# Shaping a nanobody against PemK

Our target was the growth inhibitor PemK from Sphingomonas, and our binder was a nanobody of 125 residues.

The target sequence: MKRGDVVIAAARGQFTGKPRPYVVVQGDWTLELAATVTLCPITTDLFGIGRVRVPVAAAPGTGLQADSEVEIDRITTLRRSNVAQVVGALPDTVMRRINRSLKNWLDL

The starting nanobody: QVQLVESGGGSVQAGGSLRLSCAASGYSLSTLVVGWFRQAPGKEREGVAALLSLVGLKYYADSVKGRFTVSLDNAKNTVYLQMNSLKPEDTALYYCAADRWDRSHDDPENPYAYWGQGTQVTVSA

Backbone model:
Amino acid sequence: MKRGDVVIAAARGQFTGKPRPYVVVQGDWTLELAATVTLCPITTDLFGIGRVRVPVAAAPGTGLQADSEVEIDRITTLRRSNVAQVVGALPDTVMRRINRSLKNWLDL
Amino acid sequence: QVQLVESGGGSVQAGGSLRLSCAASGYSLSTLVVGWFRQAPGKEREGVAALLSLVGLKYYADSVKGRFTVSLDNAKNTVYLQMNSLKPEDTALYYCAADRWDRSHDDPENPYAYWGQGTQVTVSA
């Protein structure tokens, strides 16, 4: 599991919450050691608001079968044990847009 | 409004197989997360399998992994749970549940918005 991976996880545990896709936004240097992982949810409810949403096209390697948006404003941290599976990864171009949106959202 | 109806339950000897069906009306299951749950008498309800069509993922509890398979038939708007190598420990009332996976409703006691009424599976030794 590394930054930019698309994973399936549930906020309250694999079978106590709804599983859904997230992108890993935590730095790689901490992922091996941390009990938790920081993620942004991915949705097919397309609003097109670029400041808080980053579009992701369905493409080979992403694991996403529909055009989606990353919800920057819903960044969250889950227990690592709540992550069920890595299903793909987002391209570097999309991750750079996510980086910019995170900086803007967090005023960094 | 989504309505879910389970069927296919019954009695079987250990080692046998059953296929449960979850037929939906009112909304397409291909756009939802669908979960299978079970509850044995005197025990808490536990999740068994889930289907997340957006990413094409089928997801199983460790206790059933390799024995159970979930699938979707879009034309019939029906999700199946194929249960093989059944054990007496699999005896329970089985429910299907569905929700939009991007809805913020996340109640630990009721994580899905729509539930079927259940179908009984009994596995004899």
């Amino acid at each position: 599991m590394k930054r930019g991976d698309v994973v399936i996880a549930a906020a309250r545990g694999q079978f106590t919450g709804k599983p859904r896709p997230y992108v890993v936004v935590q730095g790689d240097w901490t992922l091996e050691l941390a009990a938790t992982v920081t993620l942004c949810p991915i949705t097919t409810d397309l609003f097109g608001i670029g400041r808080v949403r980053v579009p992701v096209a369905a493409a080979p390697g992403t694991g996403l079968q529909a055009d989606s948006e990353v919800e920057i404003d819903r960044i969250t941290t889950l227990r690592r044990s709540n992550v069920a599976q890595v299903v793909g990864a987002l391209p570097d171009t999309v991750m750079r847009r996510i980086n910019r949106s995170l900086k803007n959202w967090l005023d960094l | 409004q989504v309505q879910l109806v389970e069927s296919g339950g019954g009695s079987v000897q250990a080692g046998g197989s059953l296929r449960l069906s979850c037929a939906a009306s009112g909304y397409s299951l291909s756009t939802l997360v669908v979960g299978w749950f079970r509850q044995a008498p005197g025990k808490e309800r536990e999740g068994v399998a889930a289907l997340l069509s957006l990413v094409g993922l089928k997801y199983y509890a460790d206790s059933v992994k390799g024995r159970f398979t979930v699938s979707l038939d879009n034309a019939k708007n029906t999700v199946y749970l194929q249960m093989n190598s059944l054990k007496p420990e699999d005896t329970a009332l089985y429910y299907c549940a569905a929700d939009r996976w991007d809805r913020s409703h996340d109640d630990p006691e009721n994580p899905y918005a729509y539930w079927g009424q259940g179908t009984q599976v009994t596995v004899s030794a």

The site on PemK combined strands and loops, with nonpolar residues such as I8, P19 and P21 alongside charged ones such as R12, K18, R20 and D45. The nanobody met it mainly through two of its binding loops, CDR2 and CDR3. Numbering here is sequential along each chain and follows no antibody scheme.

Every structure and every effect on binding was computed by a prediction model, and none was measured. Each design was made by mutating the current lead, meaning the best nanobody up to that point.

## 1. Y59I, S104D and E109A

We began with Y59I in CDR2, plus S104D and E109A in CDR3. Y59 rested against target A84, while the other two had no steady partner. Predicted affinity improved, and this design became the current lead.

I59 now lay against target Q14, F15 and P19, D104 formed salt bridges with target R20 and R74, and A109 stayed unengaged. Both nonpolar fit and charge pairing plausibly helped, but their shares could not be separated.

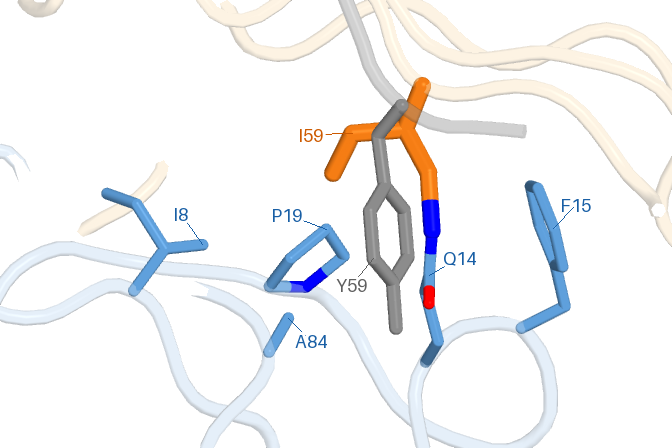
Y59I is shown with the old side chain in gray, the new one in orange, and target I8, Q14, F15, P19 and A84 in blue. Each close-up shows one of several predicted models, with close polar atoms joined by dashes; the text counts only contacts that most of the models share.

## 2. D102G

In CDR3, D102 sat against target D45, one negative charge beside another. What happened to predicted binding with D102G was that it went up, and the mutation was kept.

The glycine only grazed target R20, T43 and R74, so the benefit probably came from relieving charge repulsion.

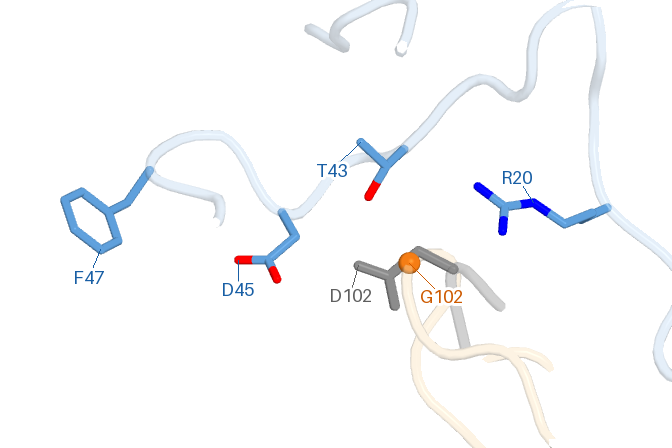
D102G is shown with target R20, T43, D45 and F47.

## 3. W101I

Next door, W101 leaned on target R20 and P21 and made a backbone hydrogen bond to R20. The W101I variant, set against the current lead, was predicted to be a far weaker binder and was dropped.

Isoleucine merely brushed target R20, P21, I42, T43 and T44. Other contacts shifted too, with binder D99 no longer packing against target K18. In this setting, the smaller side chain apparently could not replace the broad tryptophan ring.

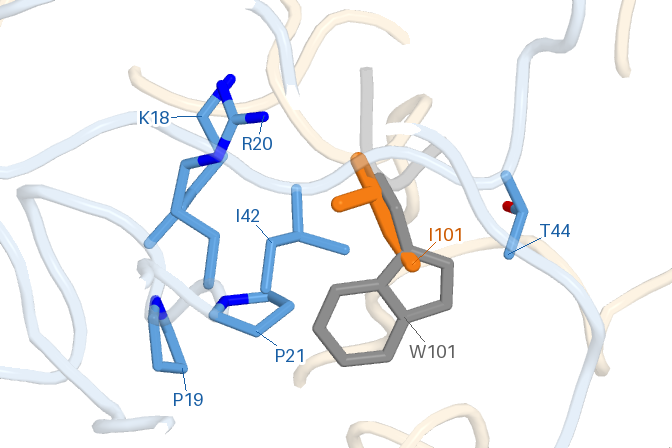
W101I is shown with target K18, P19, R20, P21, I42 and T44.

## 4. V55A

V55 in CDR2 nestled against target I8 and V87. When introduced into the current lead, V55A severely impaired modelled binding, so valine stayed.

Alanine hardly reached target I8, and binder L54 lost target P21, T44 and L64. Valine's branches probably filled space on this nonpolar patch that a lone methyl group left empty.

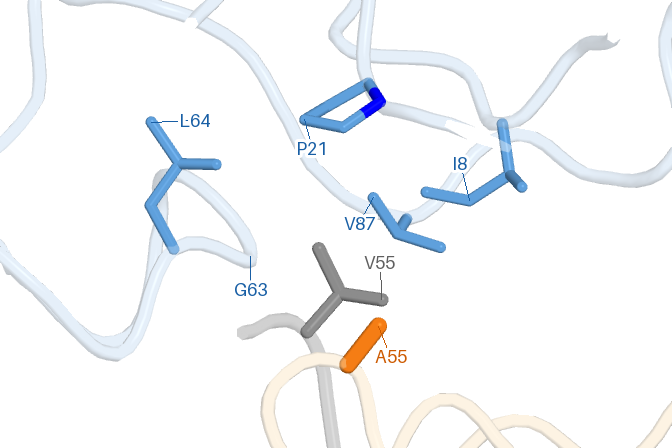
V55A is shown with target I8, P21, G63, L64 and V87.

## 5. L52V

L52, also in CDR2, touched target I8 and P19. The complex bearing L52V was predicted to be looser, and the current lead stood.

Valine held on to target P19 but lost I8, although binder L57 picked up a contact there. The shorter side chain seemed unable to span both partners.

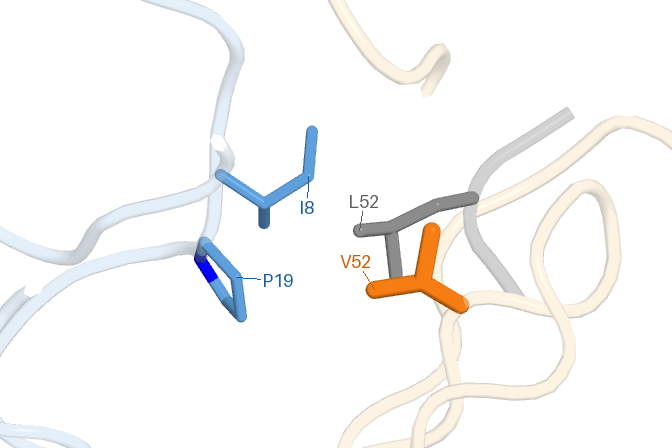
L52V is shown with target I8 and P19.

## 6. L57A

Then came L57A, trimming a CDR2 leucine that lay on target Q85 and V87. Predicted affinity was roughly maintained, and the mutation was not adopted.

Alanine touched target I8, and binder K58 gained a backbone hydrogen bond to target Q85, perhaps offsetting the lost bulk. Notice that binder L54 shed the same contacts as with V55A, which suggested that those losses alone had not caused the earlier drop.

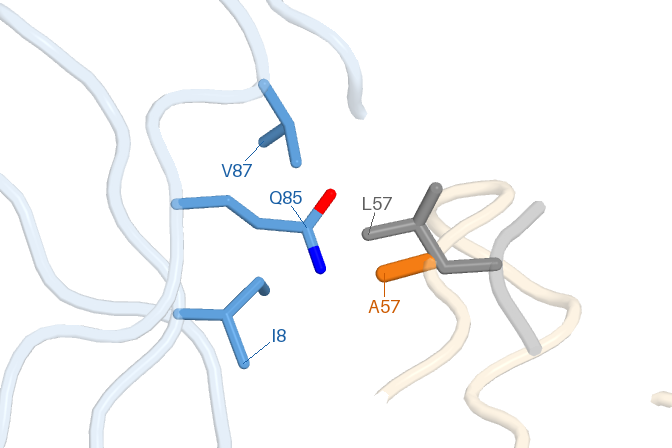
L57A is shown with target I8, Q85 and V87.

## 7. H105S

H105 in CDR3 had no lasting contact with PemK. With H105S, computed binding went up, giving us a new lead.

Serine found no partner either, but binder G102 gained a backbone hydrogen bond to target R74. The effect may therefore have been indirect, through the way the loop settled.

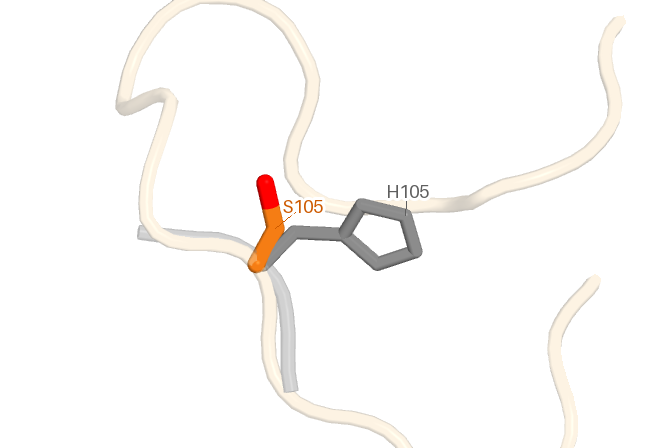
H105S is shown with no target residue near enough to draw.

## 8. T31D, L52I, K58I and W101I

This design combined T31D in CDR1, L52I and K58I in CDR2, and W101I in CDR3. T31 skimmed target T44, L52 touched target I8 and P19, K58 had no steady partner, and W101 engaged target R20 and P21. Set against the current lead, the variant was a stronger predicted binder, and all four mutations were carried forward.

D31 and I58 were unengaged, I52 retained target I8 and P19, and I101 rested on target P21. Binder V33 and I59 gained contact with target P19, and binder L57 with target I8. Remember that W101I alone had fared badly. Its effect seemingly depended on its surroundings, which now also included H105S, and no single mutation could take the credit.

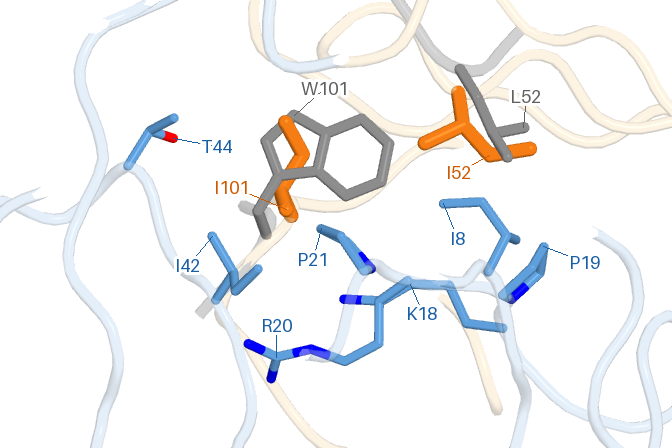
W101I and L52I are shown with target I8, K18, P19, R20, P21, I42 and T44.

## 9. L29F

L29 in CDR1 made no consistent contact with the target. Introducing L29F had essentially no effect on predicted binding, and leucine was retained.

Phenylalanine did not engage PemK either, so its ring presumably had nothing to add.

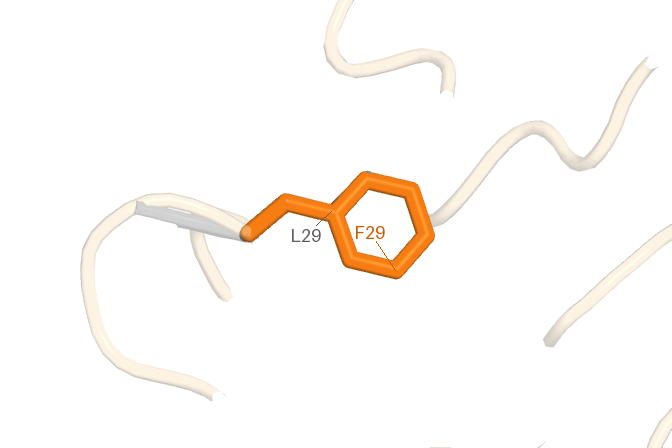
L29F is shown with no target residue within drawing range.

## 10. I59V

Back in CDR2, I59 lay against target Q14, F15 and P19. The modelled complex with I59V was likely looser than with the current lead, so isoleucine remained.

Valine kept target Q14 and F15 but lost P19, and binder G102 lost a backbone hydrogen bond to target R20. As at position 52, one carbon's worth of reach appeared to matter.

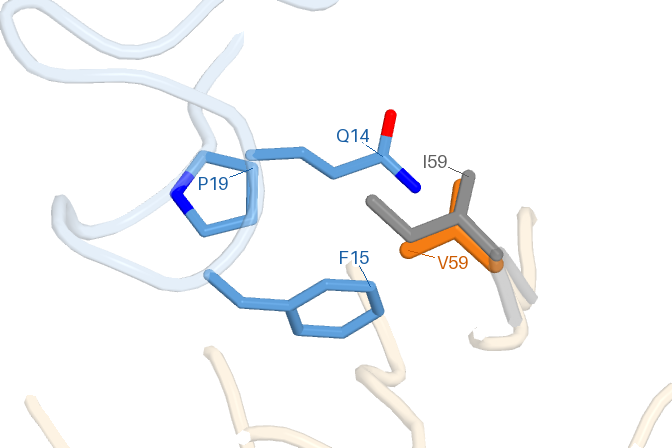
I59V is shown with target Q14, F15 and P19.

## 11. I101P

Next was I101P, at the CDR3 residue resting on target P21. Predicted affinity worsened sharply, and the design was set aside.

Proline made a backbone hydrogen bond to target R20 but gave up the P21 contact. Binder G102 lost its own bond to R20, and binder V33 came off target P19. Proline's rigid ring may have distorted a stretch that engaged PemK largely through its backbone.

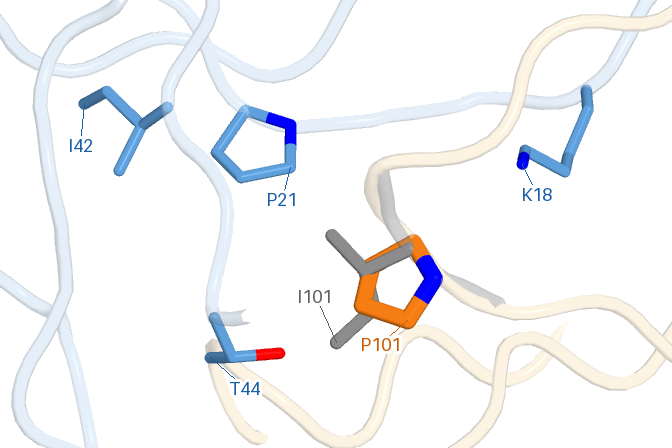
I101P is shown with target K18, P21, I42 and T44.

## 12. V55T

V55 in CDR2 still sat against target I8 and V87. What happened to computed binding with V55T was that it more or less stayed put, as did the current lead.

Threonine preserved both contacts and added a backbone hydrogen bond to target Q65. It is branched like valine, so alongside the alanine result, this suggested that shape mattered more here than being strictly nonpolar.

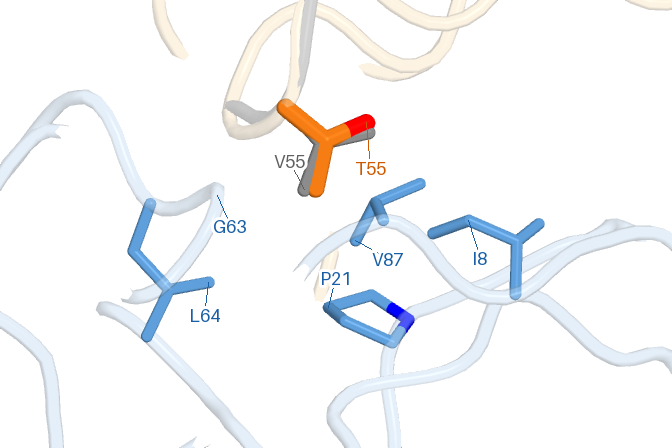
V55T is shown with target I8, P21, G63, L64 and V87.

## 13. G56S, D99H, D104L and D106P

Here G56S in CDR2 joined D99H, D104L and D106P in CDR3. G56 grazed target Q65 and D106 grazed target R12, while salt bridges tied D99 to target K18 and D104 to target R20 and R74. Compared with the current lead, this variant was predicted to bind far more weakly and was discarded.

The nanobody could not be placed reliably on PemK, leaving no new contacts to interpret. Removing the acids that faced basic target residues was a plausible cause, though any of the four mutations could have contributed.

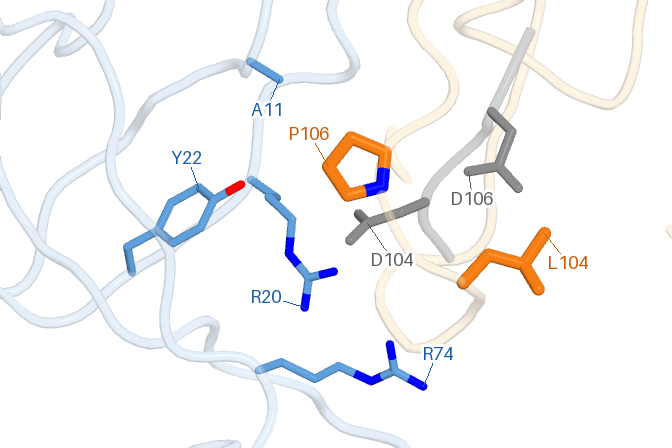
D104L and D106P are shown with target A11, R20, Y22 and R74.

## 14. G56D

G56 in CDR2 had only that glancing contact with target Q65. When introduced into the nanobody, G56D improved predicted binding, and this became the current lead.

Aspartate settled against target Q65. Elsewhere, binder framework residue G47 gained a hydrogen bond with target F15, backbone to backbone, while binder I59 lost target Q14. With no salt bridge from D56, the gain may have reflected added contact and a small change in seating.

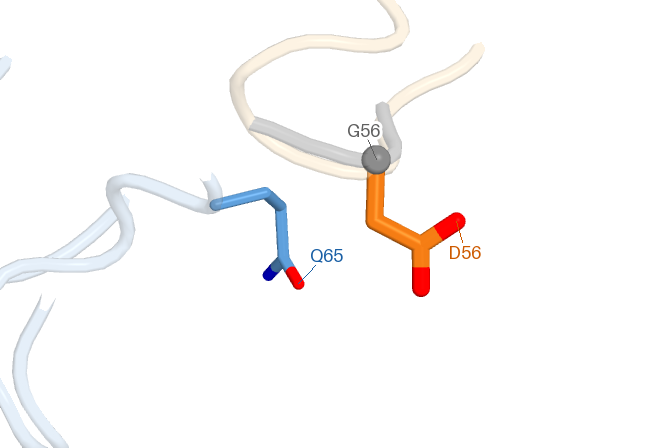
G56D is shown with target Q65.

## 15. D106P

D106 in CDR3 lightly touched target R12. The complex carrying D106P alone was expected to be looser than with the current lead, and aspartate stayed.

Proline had no steady partner. The bond between binder G47 and target F15 disappeared, as did the contact between binder A50 and target P19. Stiffening the loop, or removing a negative charge near R12, might have shifted the nanobody.

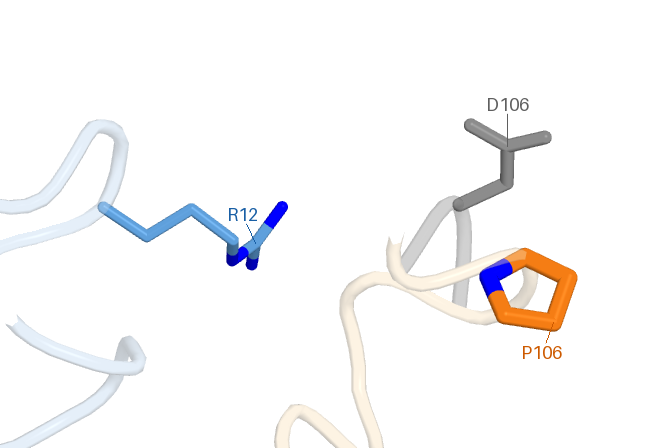
D106P is shown with target R12.

## 16. S53D

S53D changed a CDR2 serine that just reached target Q65. Computed affinity worsened, and the mutation was left behind.

Aspartate touched Q65 just as faintly, and binder G47 again lost its bond with target F15. The local contacts did not explain the result.

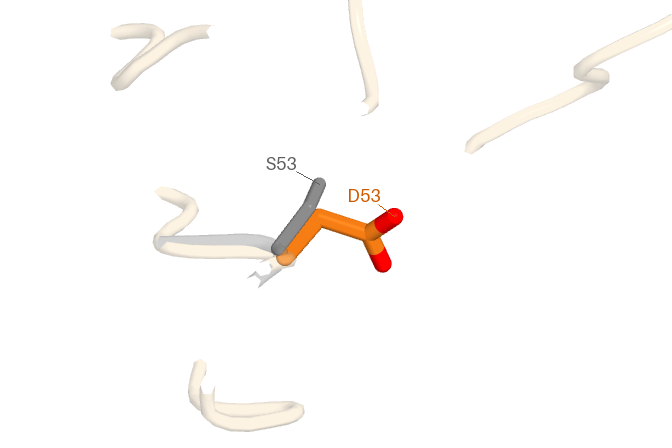
S53D is shown with no target residue close enough to include.

## 17. R100Y, G102W and D104Q

R100Y, G102W and D104Q all fell in CDR3. R100 had a backbone hydrogen bond to target K18 and a salt bridge with target D45, G102 had a backbone bond to target R20, and D104 paired with target R20 and R74. With these mutations, predicted binding went down steeply, and the current lead held.

Y100 kept the backbone bond, W102 lay against target D45, and Q104 made a hydrogen bond to target R74. The salt bridges at these positions were gone, as was the backbone bond from 102. Lost charge pairing and added bulk were both plausible causes.

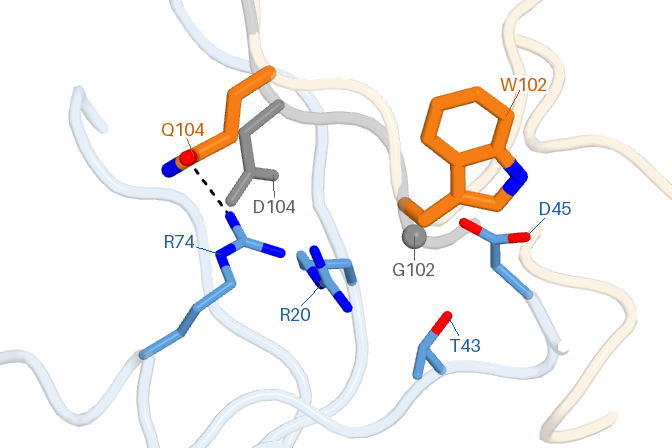
G102W and D104Q are shown with target R20, T43, D45 and R74.

## What PemK wanted from a binder

The best overall was design 14, predicted to bind far better than the starting nanobody, with a confidently modelled interface. It carried T31D, L52I, G56D, K58I, Y59I, W101I, D102G, S104D, H105S and E109A.

Its sequence: QVQLVESGGGSVQAGGSLRLSCAASGYSLSDLVVGWFRQAPGKEREGVAALISLVDLIIYADSVKGRFTVSLDNAKNTVYLQMNSLKPEDTALYYCAADRIGRDSDDPANPYAYWGQGTQVTVSA

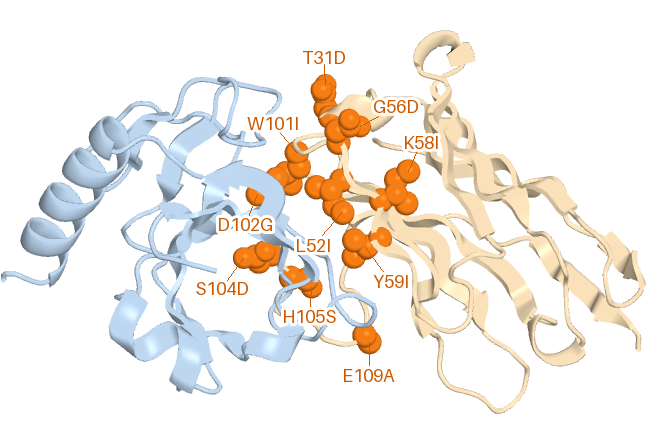
The whole final complex is shown with the target in pale blue, the binder in pale orange, and side chains that differ from the start as orange spheres.

In CDR2, the predictions favored side chains large enough to cover target I8, F15, P19 and V87. That meant leucine or isoleucine at binder position 52, isoleucine at 59, and a branched valine or threonine at 55. Aspartate was preferred to glycine at 56, against target Q65, whose backbone also bonded with binder L54. Binder positions 57 and, in CDR1, 29 tolerated the changes tried.

In CDR3, the predictions favored complementary charges: binder D99 facing target K18, binder R100 facing target D45, and binder D104 facing target R20 and R74, although these were only ever changed in groups. The loop's backbone also bonded to target K18 and R20, and the preferred loop had glycine at 102 and serine at 105. Position 101 suited a nonpolar side chain on target P21, with isoleucine serving only in the company of other mutations.

The predictions argued against shortening binder residues 52, 55 or 59, placing aspartate at 53 or 102, putting proline at 101 or 106, and making combined changes that stripped CDR3 of its salt bridges.